The target is a CSD domain-containing protein from Cellulosimicrobium.

Target sequence: MHEEHAVMVGRRVPWGVFVALDDKTEVFVDAAKVGHLDPRSGDRCVVVILDDERSPARGSLLDVDREVARRHRTGEQPLR

Starting binder: GIEIAALKIKAKNLSLEVKEVKKGPYYELKIYDKKKNEYIATFRPKSEKDLKGFKIPKASAKYFDSEEMIELFIDFLKDNFYIIEQ

Here is the predicted structure of the unmutated complex.
Amino acid sequence: MHEEHAVMVGRRVPWGVFVALDDKTEVFVDAAKVGHLDPRSGDRCVVVILDDERSPARGSLLDVDREVARRHRTGEQPLR
Amino acid sequence: GIEIAALKIKAKNLSLEVKEVKKGPYYELKIYDKKKNEYIATFRPKSEKDLKGFKIPKASAKYFDSEEMIELFIDFLKDNFYIIEQ
Repeated sequence: MHEEHAVMVGRRVPWGVFVALDDKTEVFVDAAKVGHLDPRSGDRCVVVILDDERSPARGSLLDVDREVARRHRTGEQPLR
Repeated sequence: GIEIAALKIKAKNLSLEVKEVKKGPYYELKIYDKKKNEYIATFRPKSEKDLKGFKIPKASAKYFDSEEMIELFIDFLKDNFYIIEQ
């Protein structure tokens, strides 16, 4: 699924960050998918879900992945 | 034969690096965060009692406080590094 969600940054580790969609649902953002951002606990941001078959789901904070998600919503060609 | 694993970074934007250290007939792969100047973990491909062959130094124990966190680290390595056997 390539949906964008408003989230709050939670726990941080050297290989990624958790972000919370709600009080029961977390997404893990791999450090390679944080880019040059320095998200801090409590920050608000937008995550794109890349893989919802793992637990927790995996997401991205990268602008390129947000652009892919926006194209899906506008009815352009589906992207992978 | 004992497989020797090496990790080669395939993703840009990562400050993590891997150093190989020979330990008798085996190699250890030490993983560092160069941006924070922080030692993260050692991967030992066999004969370790650590889950999935990792040795977690005491300074990094706060990052690996559950089996889930270890699995996330392993997923990160699989997703962002090439494993080179030899």

Every structure here comes from a model, and every effect on binding is predicted from those structures rather than measured.

## Mutant 1

We begin by giving the binder aspartate in place of Tyr63, leucine in place of Asp65, serine in place of Glu68 and glutamate in place of Met69. Predicted affinity is about the same, so the starting design remains the incumbent, our best so far.

The binder shifts, losing Tyr63's packing against target Val13, Pro14 and Trp15, and Asp65's salt bridge to target Arg11. The new Glu69 pairs with that arginine instead, which may offset some of the loss.

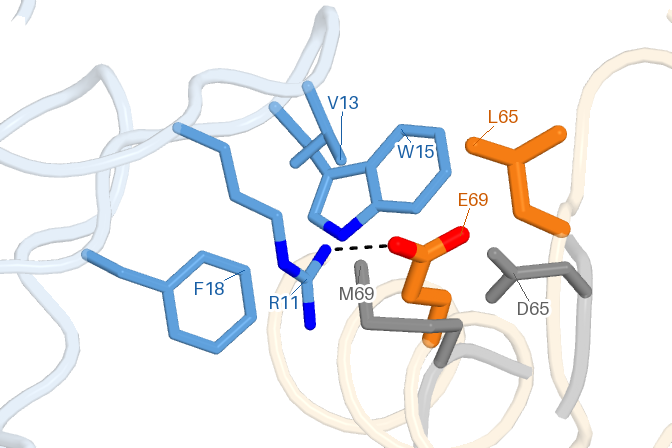
Glutamate in place of Met69 and leucine in place of Asp65, with old side chains gray, new ones orange, and target Arg11, Val13, Trp15 and Phe18 blue. The close-ups each come from a single predicted structure, whose polar contacts are dashed; the description keeps to bonds found in a majority of the models.

## Mutant 2

Next come threonine in place of Asn13, valine in place of Met69 and lysine in place of Phe76. Computed binding goes down sharply.

The mutant cannot be placed reliably, so we reason from the incumbent. There, Met69 lies against target Arg11, Val13 and Phe18, and Phe76 against target Trp15 and Asp30. Shortening one side chain and charging the other plausibly spoils this largely nonpolar fit.

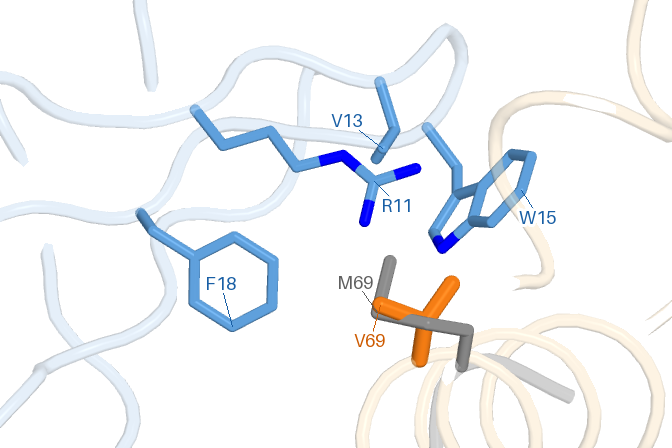
Valine in place of Met69, with target Arg11, Val13, Trp15 and Phe18.

## Mutant 3

Now take glycine in place of Ala11, phenylalanine in place of Asp65, tyrosine in place of Phe73 and glutamate in place of Asp75. The modelled interaction gets much weaker.

No dependable pose emerges. Phenylalanine cannot keep Asp65's salt bridge to target Arg11. Even the conservative substitutions could disturb something, since Phe73 rests on target Trp15 and Asp75 pairs with target Arg54 and Arg58.

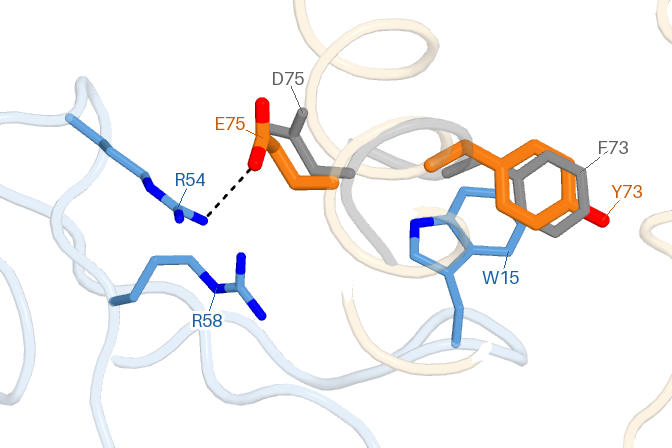
Glutamate in place of Asp75 and tyrosine in place of Phe73, with target Trp15, Arg54 and Arg58.

## Mutant 4

Here we have valine in place of Leu72, isoleucine in place of Phe76 and aspartate in place of Asn80. This mutant is predicted to bind more weakly.

In a shifted pose, the shorter Val72 still reaches target Phe28 and Pro56 but misses Phe18. Ile76 keeps target Trp15 but loses Asp30. Asn80's hydrogen bond to that aspartate also disappears, as we would expect when an amide donor becomes a carboxylate.

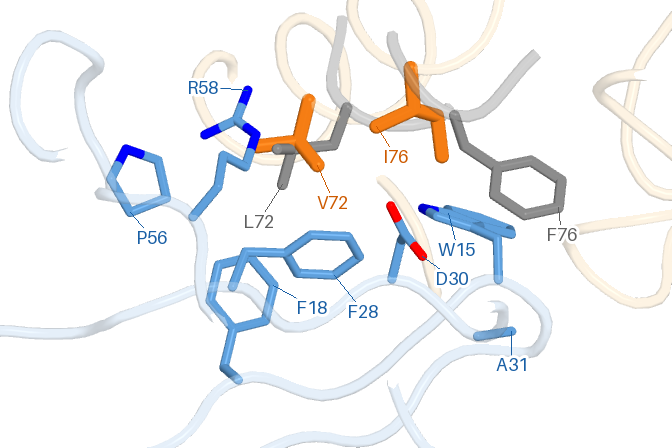
Valine in place of Leu72 and isoleucine in place of Phe76, with target Trp15, Phe18, Phe28, Asp30 and Pro56.

## Mutant 5

Consider methionine in place of Tyr63, serine in place of Leu72, tryptophan in place of Phe73 and valine in place of Asn80. Predicted affinity is far lower.

Without a trustworthy structure, we can only infer why. A small, polar serine is poorly suited to Leu72's site on target Phe18, Phe28 and Pro56, and valine's side chain cannot hydrogen-bond to target Asp30.

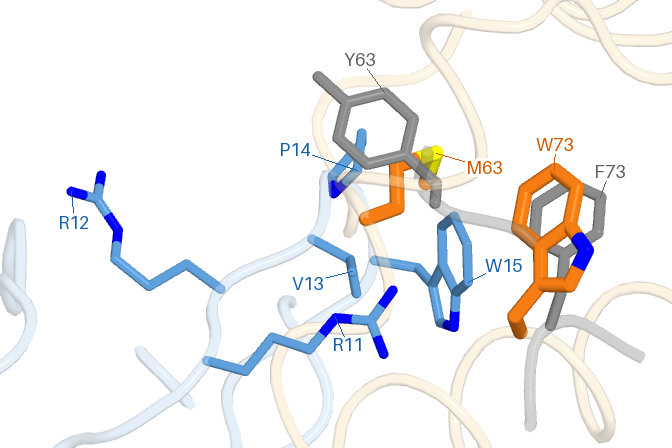
Methionine in place of Tyr63 and tryptophan in place of Phe73, laid onto the incumbent's pose, with target Arg11 through Trp15.

## Mutant 6

This mutant has aspartate in place of Lys55 and leucine in place of Tyr63. Computed binding goes up, and it becomes the incumbent.

Leu63 keeps target Pro14 and Trp15 but loses Val13, while Asp55 only grazes Pro14. The binder also moves. Its Leu14 and Ile40 give up contacts, while Leu51 meets target Ala32 and Phe54 meets target Arg12 and Pro14. That new seating may explain the gain, though we cannot assign it to either substitution.

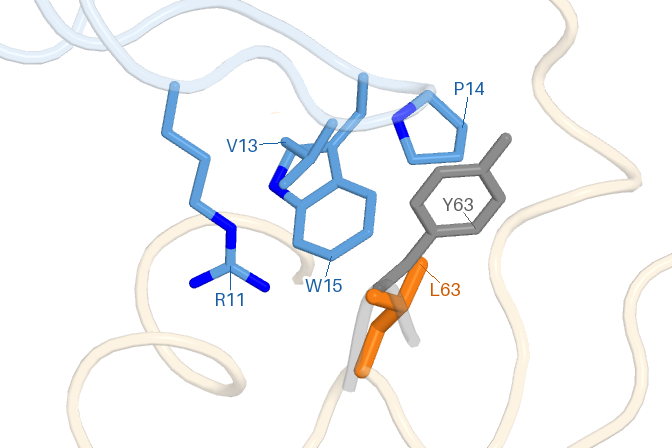
Leucine in place of Tyr63, with target Arg11, Val13, Pro14 and Trp15.

## Mutant 7

Onto that design go aspartate in place of Phe54, isoleucine in place of Asp55, valine in place of Ile56 and tryptophan in place of Glu68. The result is predicted to bind much more weakly.

Its placement is uncertain. In the incumbent, Phe54 nestles among target Arg12, Pro14, Gly16, Ala31 and Val34, mostly nonpolar surroundings that probably suit a carboxylate badly. Ile56's contact with target Trp15 and Glu68's with target Pro56 may suffer too.

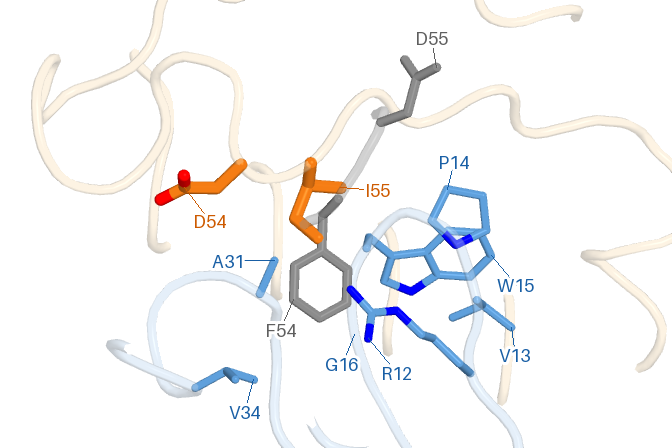
Aspartate in place of Phe54 and isoleucine in place of Asp55, laid onto the incumbent's pose, with target Arg12 through Gly16, Ala31 and Val34.

## Mutant 8

With leucine in place of Ile9 and alanine in place of Asp50, the modelled interaction gets weaker.

Neither original residue touches the target consistently, and Ala50 only brushes target Ala32. The cost may be indirect: Leu51 loses that alanine, and Phe54 loses target Arg12 and Ala31. Gains elsewhere, including a backbone hydrogen bond between Asp55 and target Pro14, apparently do not compensate.

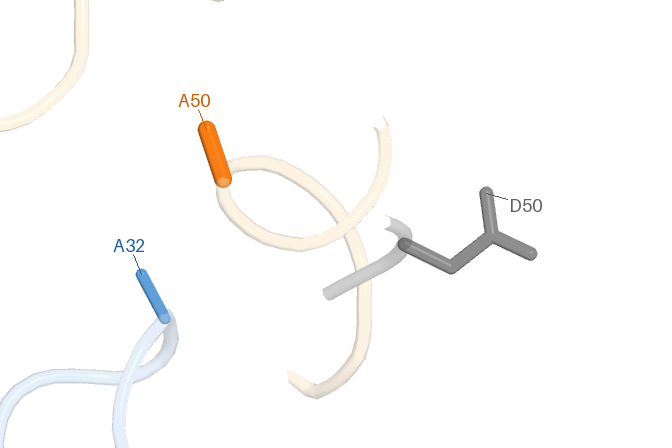
Alanine in place of Asp50, with the old binder laid onto the new pose, beside target Ala32.

## Mutant 9

Now we try proline in place of Ala11, alanine in place of Asp50 and tyrosine in place of Leu63. Predicted affinity is lower.

Tyrosine recovers target Val13, and Asp65 again pairs with target Arg11. However, binder Leu51, Phe54 and Glu68 lose target Ala32, Arg12 and Pro56, respectively. The lost packing may outweigh what is recovered.

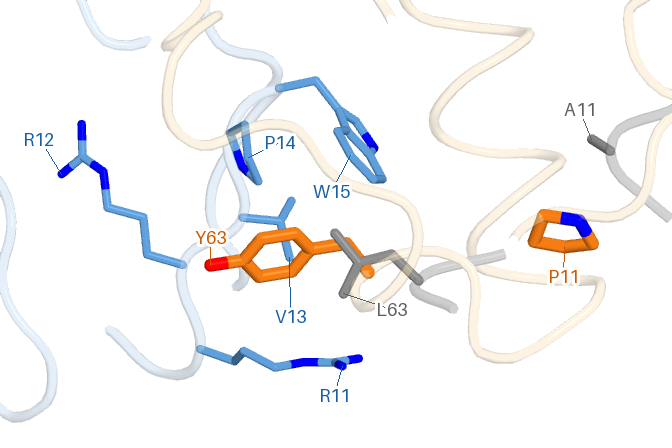
Tyrosine in place of Leu63 and proline in place of Ala11, with target Arg11 through Trp15.

## Mutant 10

Next are aspartate in place of Phe54, methionine in place of Lys58, phenylalanine in place of Leu72 and methionine in place of Asn80. Computed binding falls steeply.

We have no reliable pose to inspect. Phe54's ring is gone again, along with the amide that bonds to target Asp30. Phenylalanine at 72 might also crowd target Phe18 and Phe28.

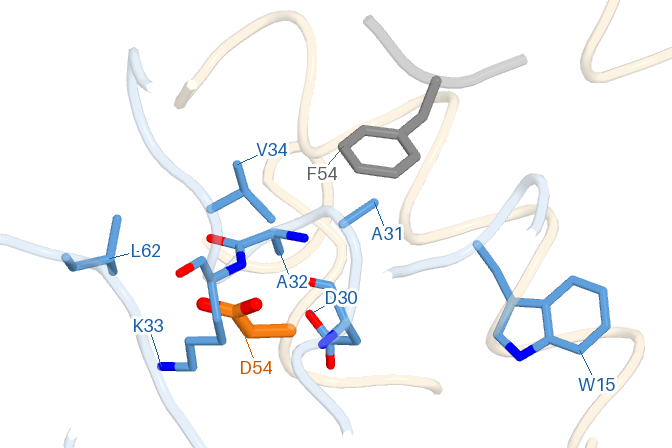
Aspartate in place of Phe54, laid onto the incumbent's pose, with target Trp15 and Asp30 through Val34.

## Mutant 11

This one combines leucine in place of Ile9, phenylalanine in place of Tyr39, alanine in place of Asp50 and tyrosine in place of Leu63. It is predicted to bind more tightly, and all four substitutions enter the incumbent.

Of these, only Tyr63 steadily touches the target, its broader ring adding Val13 to Pro14 and Trp15. Yet it does that in mutant 9 too, so the contacts do not explain the gain. Phe39 is the only newly tried substitution, but it is never tested alone.

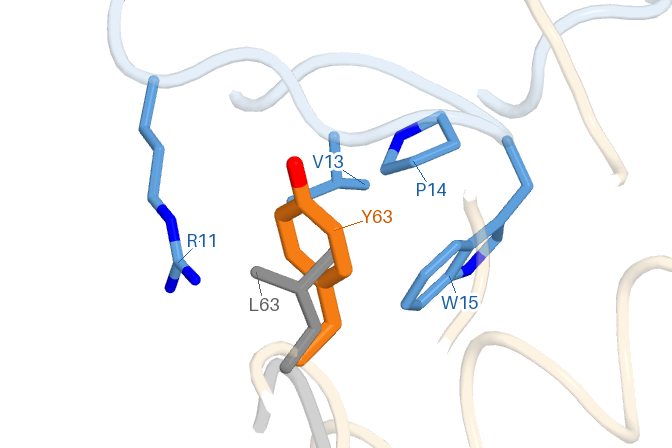
Tyrosine in place of Leu63, with target Arg11, Val13, Pro14 and Trp15.

## Mutant 12

Suppose we put phenylalanine in place of Ala59, phenylalanine in place of Tyr63 and tyrosine in place of Leu72. Predicted affinity is much lower.

The binder finds no convincing position, perhaps because of crowding. Little Ala59 already touches target Trp15, and Leu72 already fits against target Phe18, Phe28, Pro56 and Arg58. These sites may lack room for a ring.

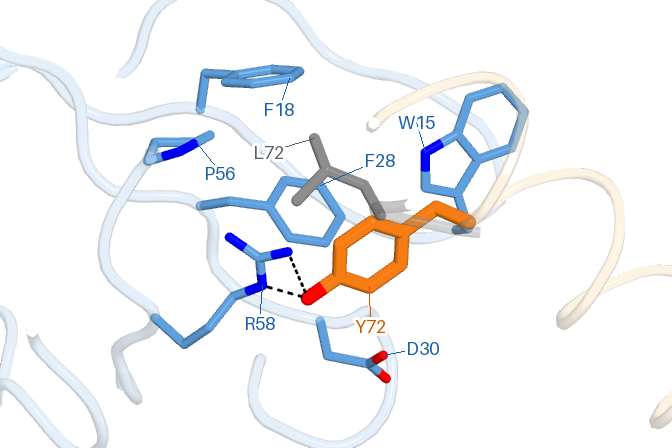
Tyrosine in place of Leu72, with target Trp15, Phe18, Phe28, Asp30, Pro56 and Arg58.

## Mutant 13

Here the substitutions are alanine in place of Leu51, arginine in place of Asp55, aspartate in place of Leu72 and isoleucine in place of Asn80. The modelled interaction weakens greatly.

The pose is unresolved, but burying a charge against target Phe18 and Phe28 would probably be costly. Alanine also offers less than Leu51 to target Ala31 and Ala32, and isoleucine forfeits the hydrogen bond to target Asp30.

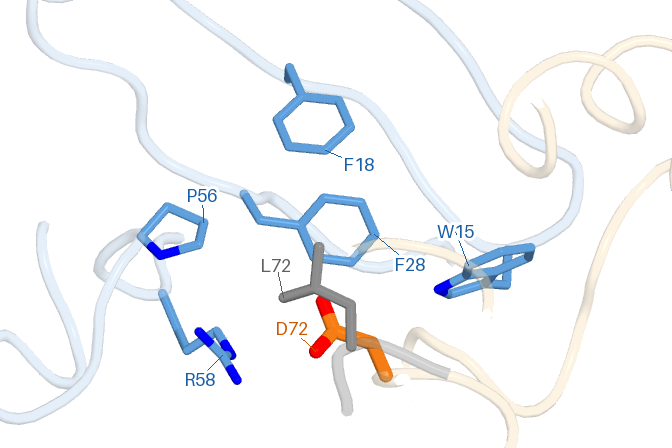
Aspartate in place of Leu72, laid onto the incumbent's pose, with target Trp15, Phe18, Phe28, Pro56 and Arg58.

## Mutant 14

Now take asparagine in place of Ile4, proline in place of Ala11 and glutamate in place of Lys78. Predicted affinity is higher, making this the incumbent.

None of these positions holds a lasting contact with the target, before or after, although Phe76 gains target Ala31. Proline might stiffen its loop, and glutamate might suit the target's arginines at a distance, but the contacts leave the cause open.

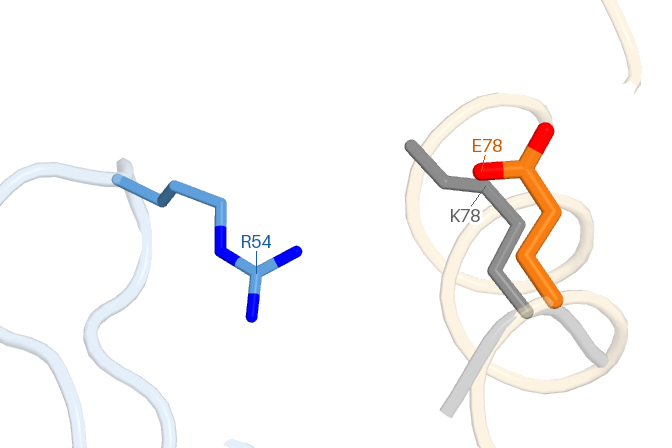
Glutamate in place of Lys78, with target Arg54.

## Mutant 15

We move to isoleucine in place of Ala50, methionine in place of Ala59, glutamine in place of Asp75 and threonine in place of Phe76. Computed binding goes down.

Neutral Gln75 trades salt bridges with target Arg54 and Arg58 for a hydrogen bond to Arg58. The smaller Thr76 loses target Ala31, and Leu51 leaves target Ala31 and Ala32. Met59 picks up target Pro14 and Asp79 pairs with target Arg54, seemingly without repaying those losses.

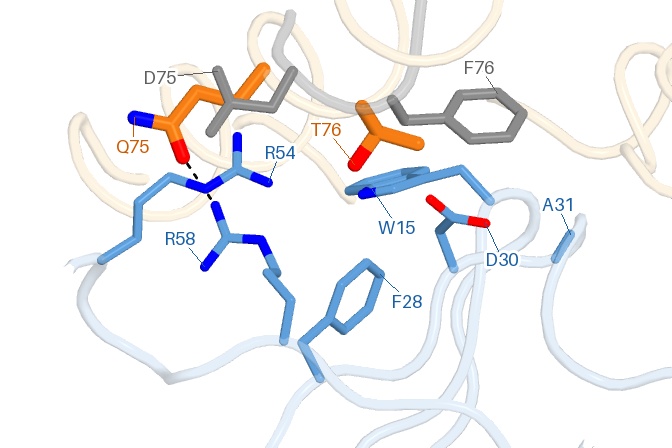
Threonine in place of Phe76 and glutamine in place of Asp75, with target Trp15, Asp30, Ala31, Arg54 and Arg58.

## Mutant 16

With leucine in place of Ile56, lysine in place of Ala59 and histidine in place of Asp79, the design is predicted to bind far more weakly.

Removing Asp79's charge from beside target Asp30 looks helpful, and Leu56 adds target Pro14. But Lys59 loses alanine's contact with target Trp15, Lys58 loses target Pro14, and Leu51 and Phe76 lose target Ala31. A long, charged residue at 59 may unsettle the loop.

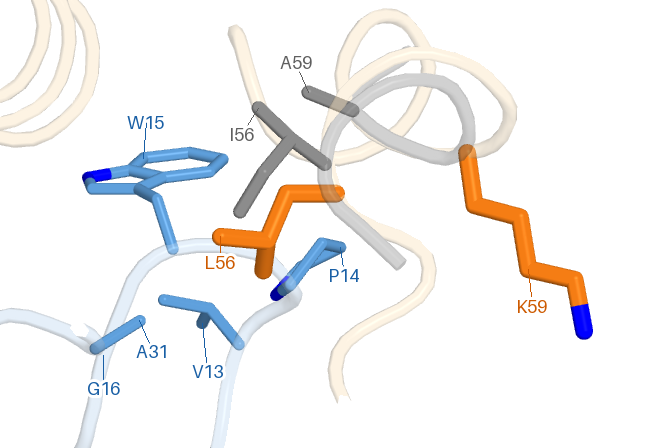
Leucine in place of Ile56 and lysine in place of Ala59, with target Val13 through Gly16 and Ala31.

## Mutant 17

Consider valine in place of Ile56, glutamate in place of Met69 and valine in place of Leu72. Computed binding drops a long way.

The shorter Val56 loses target Trp15, and Val72 loses target Arg58. Glu69 forms a salt bridge with target Arg11 but gives up methionine's packing on Trp15 and Phe18. Mutant 1 tolerates this glutamate, so the companion substitutions or the different pose probably matter.

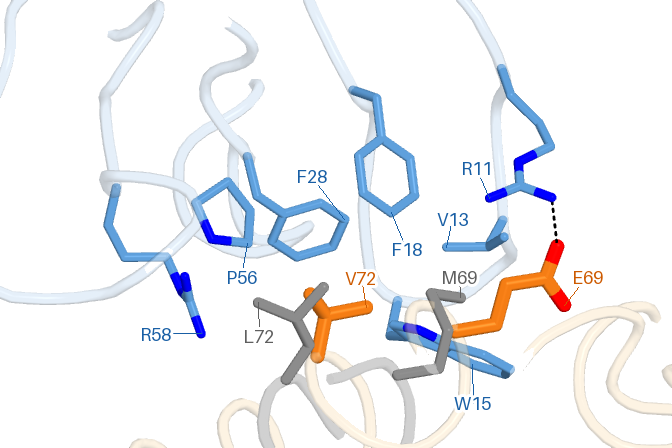
Valine in place of Leu72 and glutamate in place of Met69, with target Arg11, Trp15, Phe18, Phe28, Pro56 and Arg58.

## Mutant 18

This mutant carries tyrosine in place of Leu51, valine in place of Ala59, phenylalanine in place of Tyr63 and glutamate in place of Asp75. Its predicted affinity is far lower.

Phe63 preserves tyrosine's contacts, which points suspicion elsewhere. Tyr51 leaves target Ala31 and Ala32, Val59 exchanges target Trp15 for Pro14, and binder Gly53 and Phe54 lose target Arg12. Glu75 pairs only with target Arg58, suggesting that length matters as well as charge.

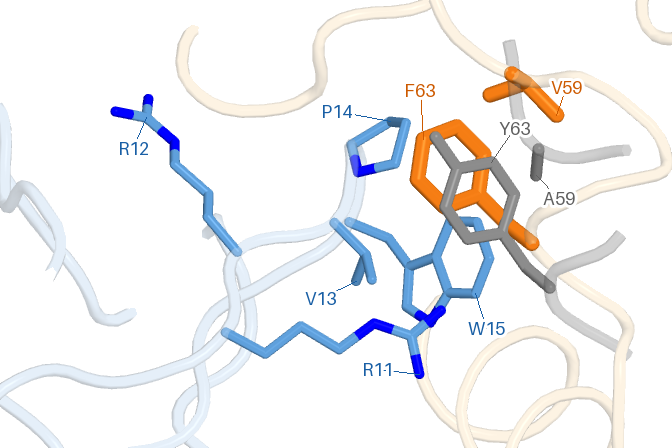
Phenylalanine in place of Tyr63 and valine in place of Ala59, with target Arg11 through Trp15.

## Mutant 19

Here we have valine in place of Leu9, glycine in place of Lys12, aspartate in place of Tyr63 and tyrosine in place of Phe76. The modelled interaction gets much weaker.

Binder positions 9 and 12 stay out of steady contact. Asp63 loses target Val13, Tyr76 loses target Ala31, and Leu51 slips off target Ala31 and Ala32. Since mutant 1 tolerates Asp63, the loss may depend on this combination or pose.

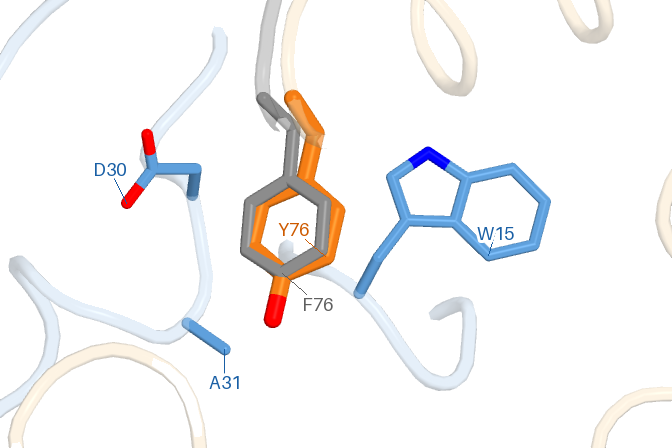
Tyrosine in place of Phe76, with target Trp15, Asp30 and Ala31.

## What this target wants

The best design is mutant 14, predicted to bind far more tightly than the start. It carries Asn4, Leu9, Pro11, Phe39, Ala50, Asp55 and Glu78, with Tyr63 restored.

Final binder: GIENAALKLKPKNLSLEVKEVKKGPYYELKIYDKKKNEFIATFRPKSEKALKGFDIPKASAKYFDSEEMIELFIDFLEDNFYIIEQ

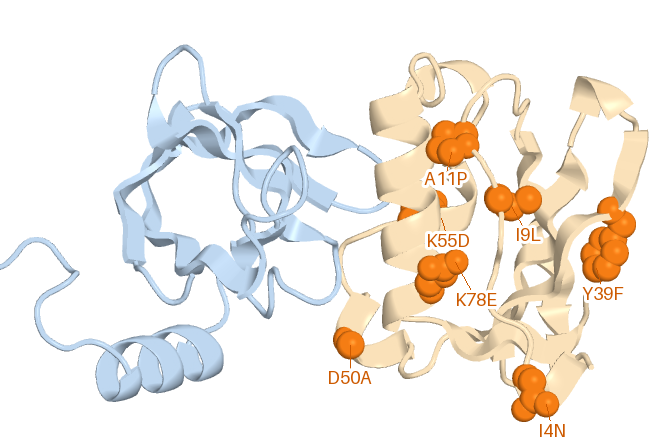
The final complex, with the target pale blue, the binder pale orange and side chains that differ from the start as orange spheres.

The predictions favor nonpolar cover for target Trp15, supplied by binder Ile56, Ala59, Tyr63, Phe64, Met69, Phe73 and Phe76. Along the binder's helix, they favor leucine at 72 against target Phe18, Phe28 and Pro56, and phenylalanine at 76. Polar partners complete that face: aspartate at 75 for target Arg54 and Arg58, and asparagine at 80 for target Asp30.

In the binder's loop, they favor Phe54's ring among target Pro14, Ala31 and Val34, Leu51 on target Ala31 and Ala32, Gly53's backbone bonded to target Arg12, and a small residue at 59. Position 63 is more forgiving, with leucine and tyrosine each appearing in an improved design.

They argue against charge at binder positions 54, 59, 72 and 76, against resizing Leu72, and against gaining a polar contact at the expense of the loop's packing. Because every mutant combines substitutions, these preferences remain inferences, and positions outside the interface appear to matter too.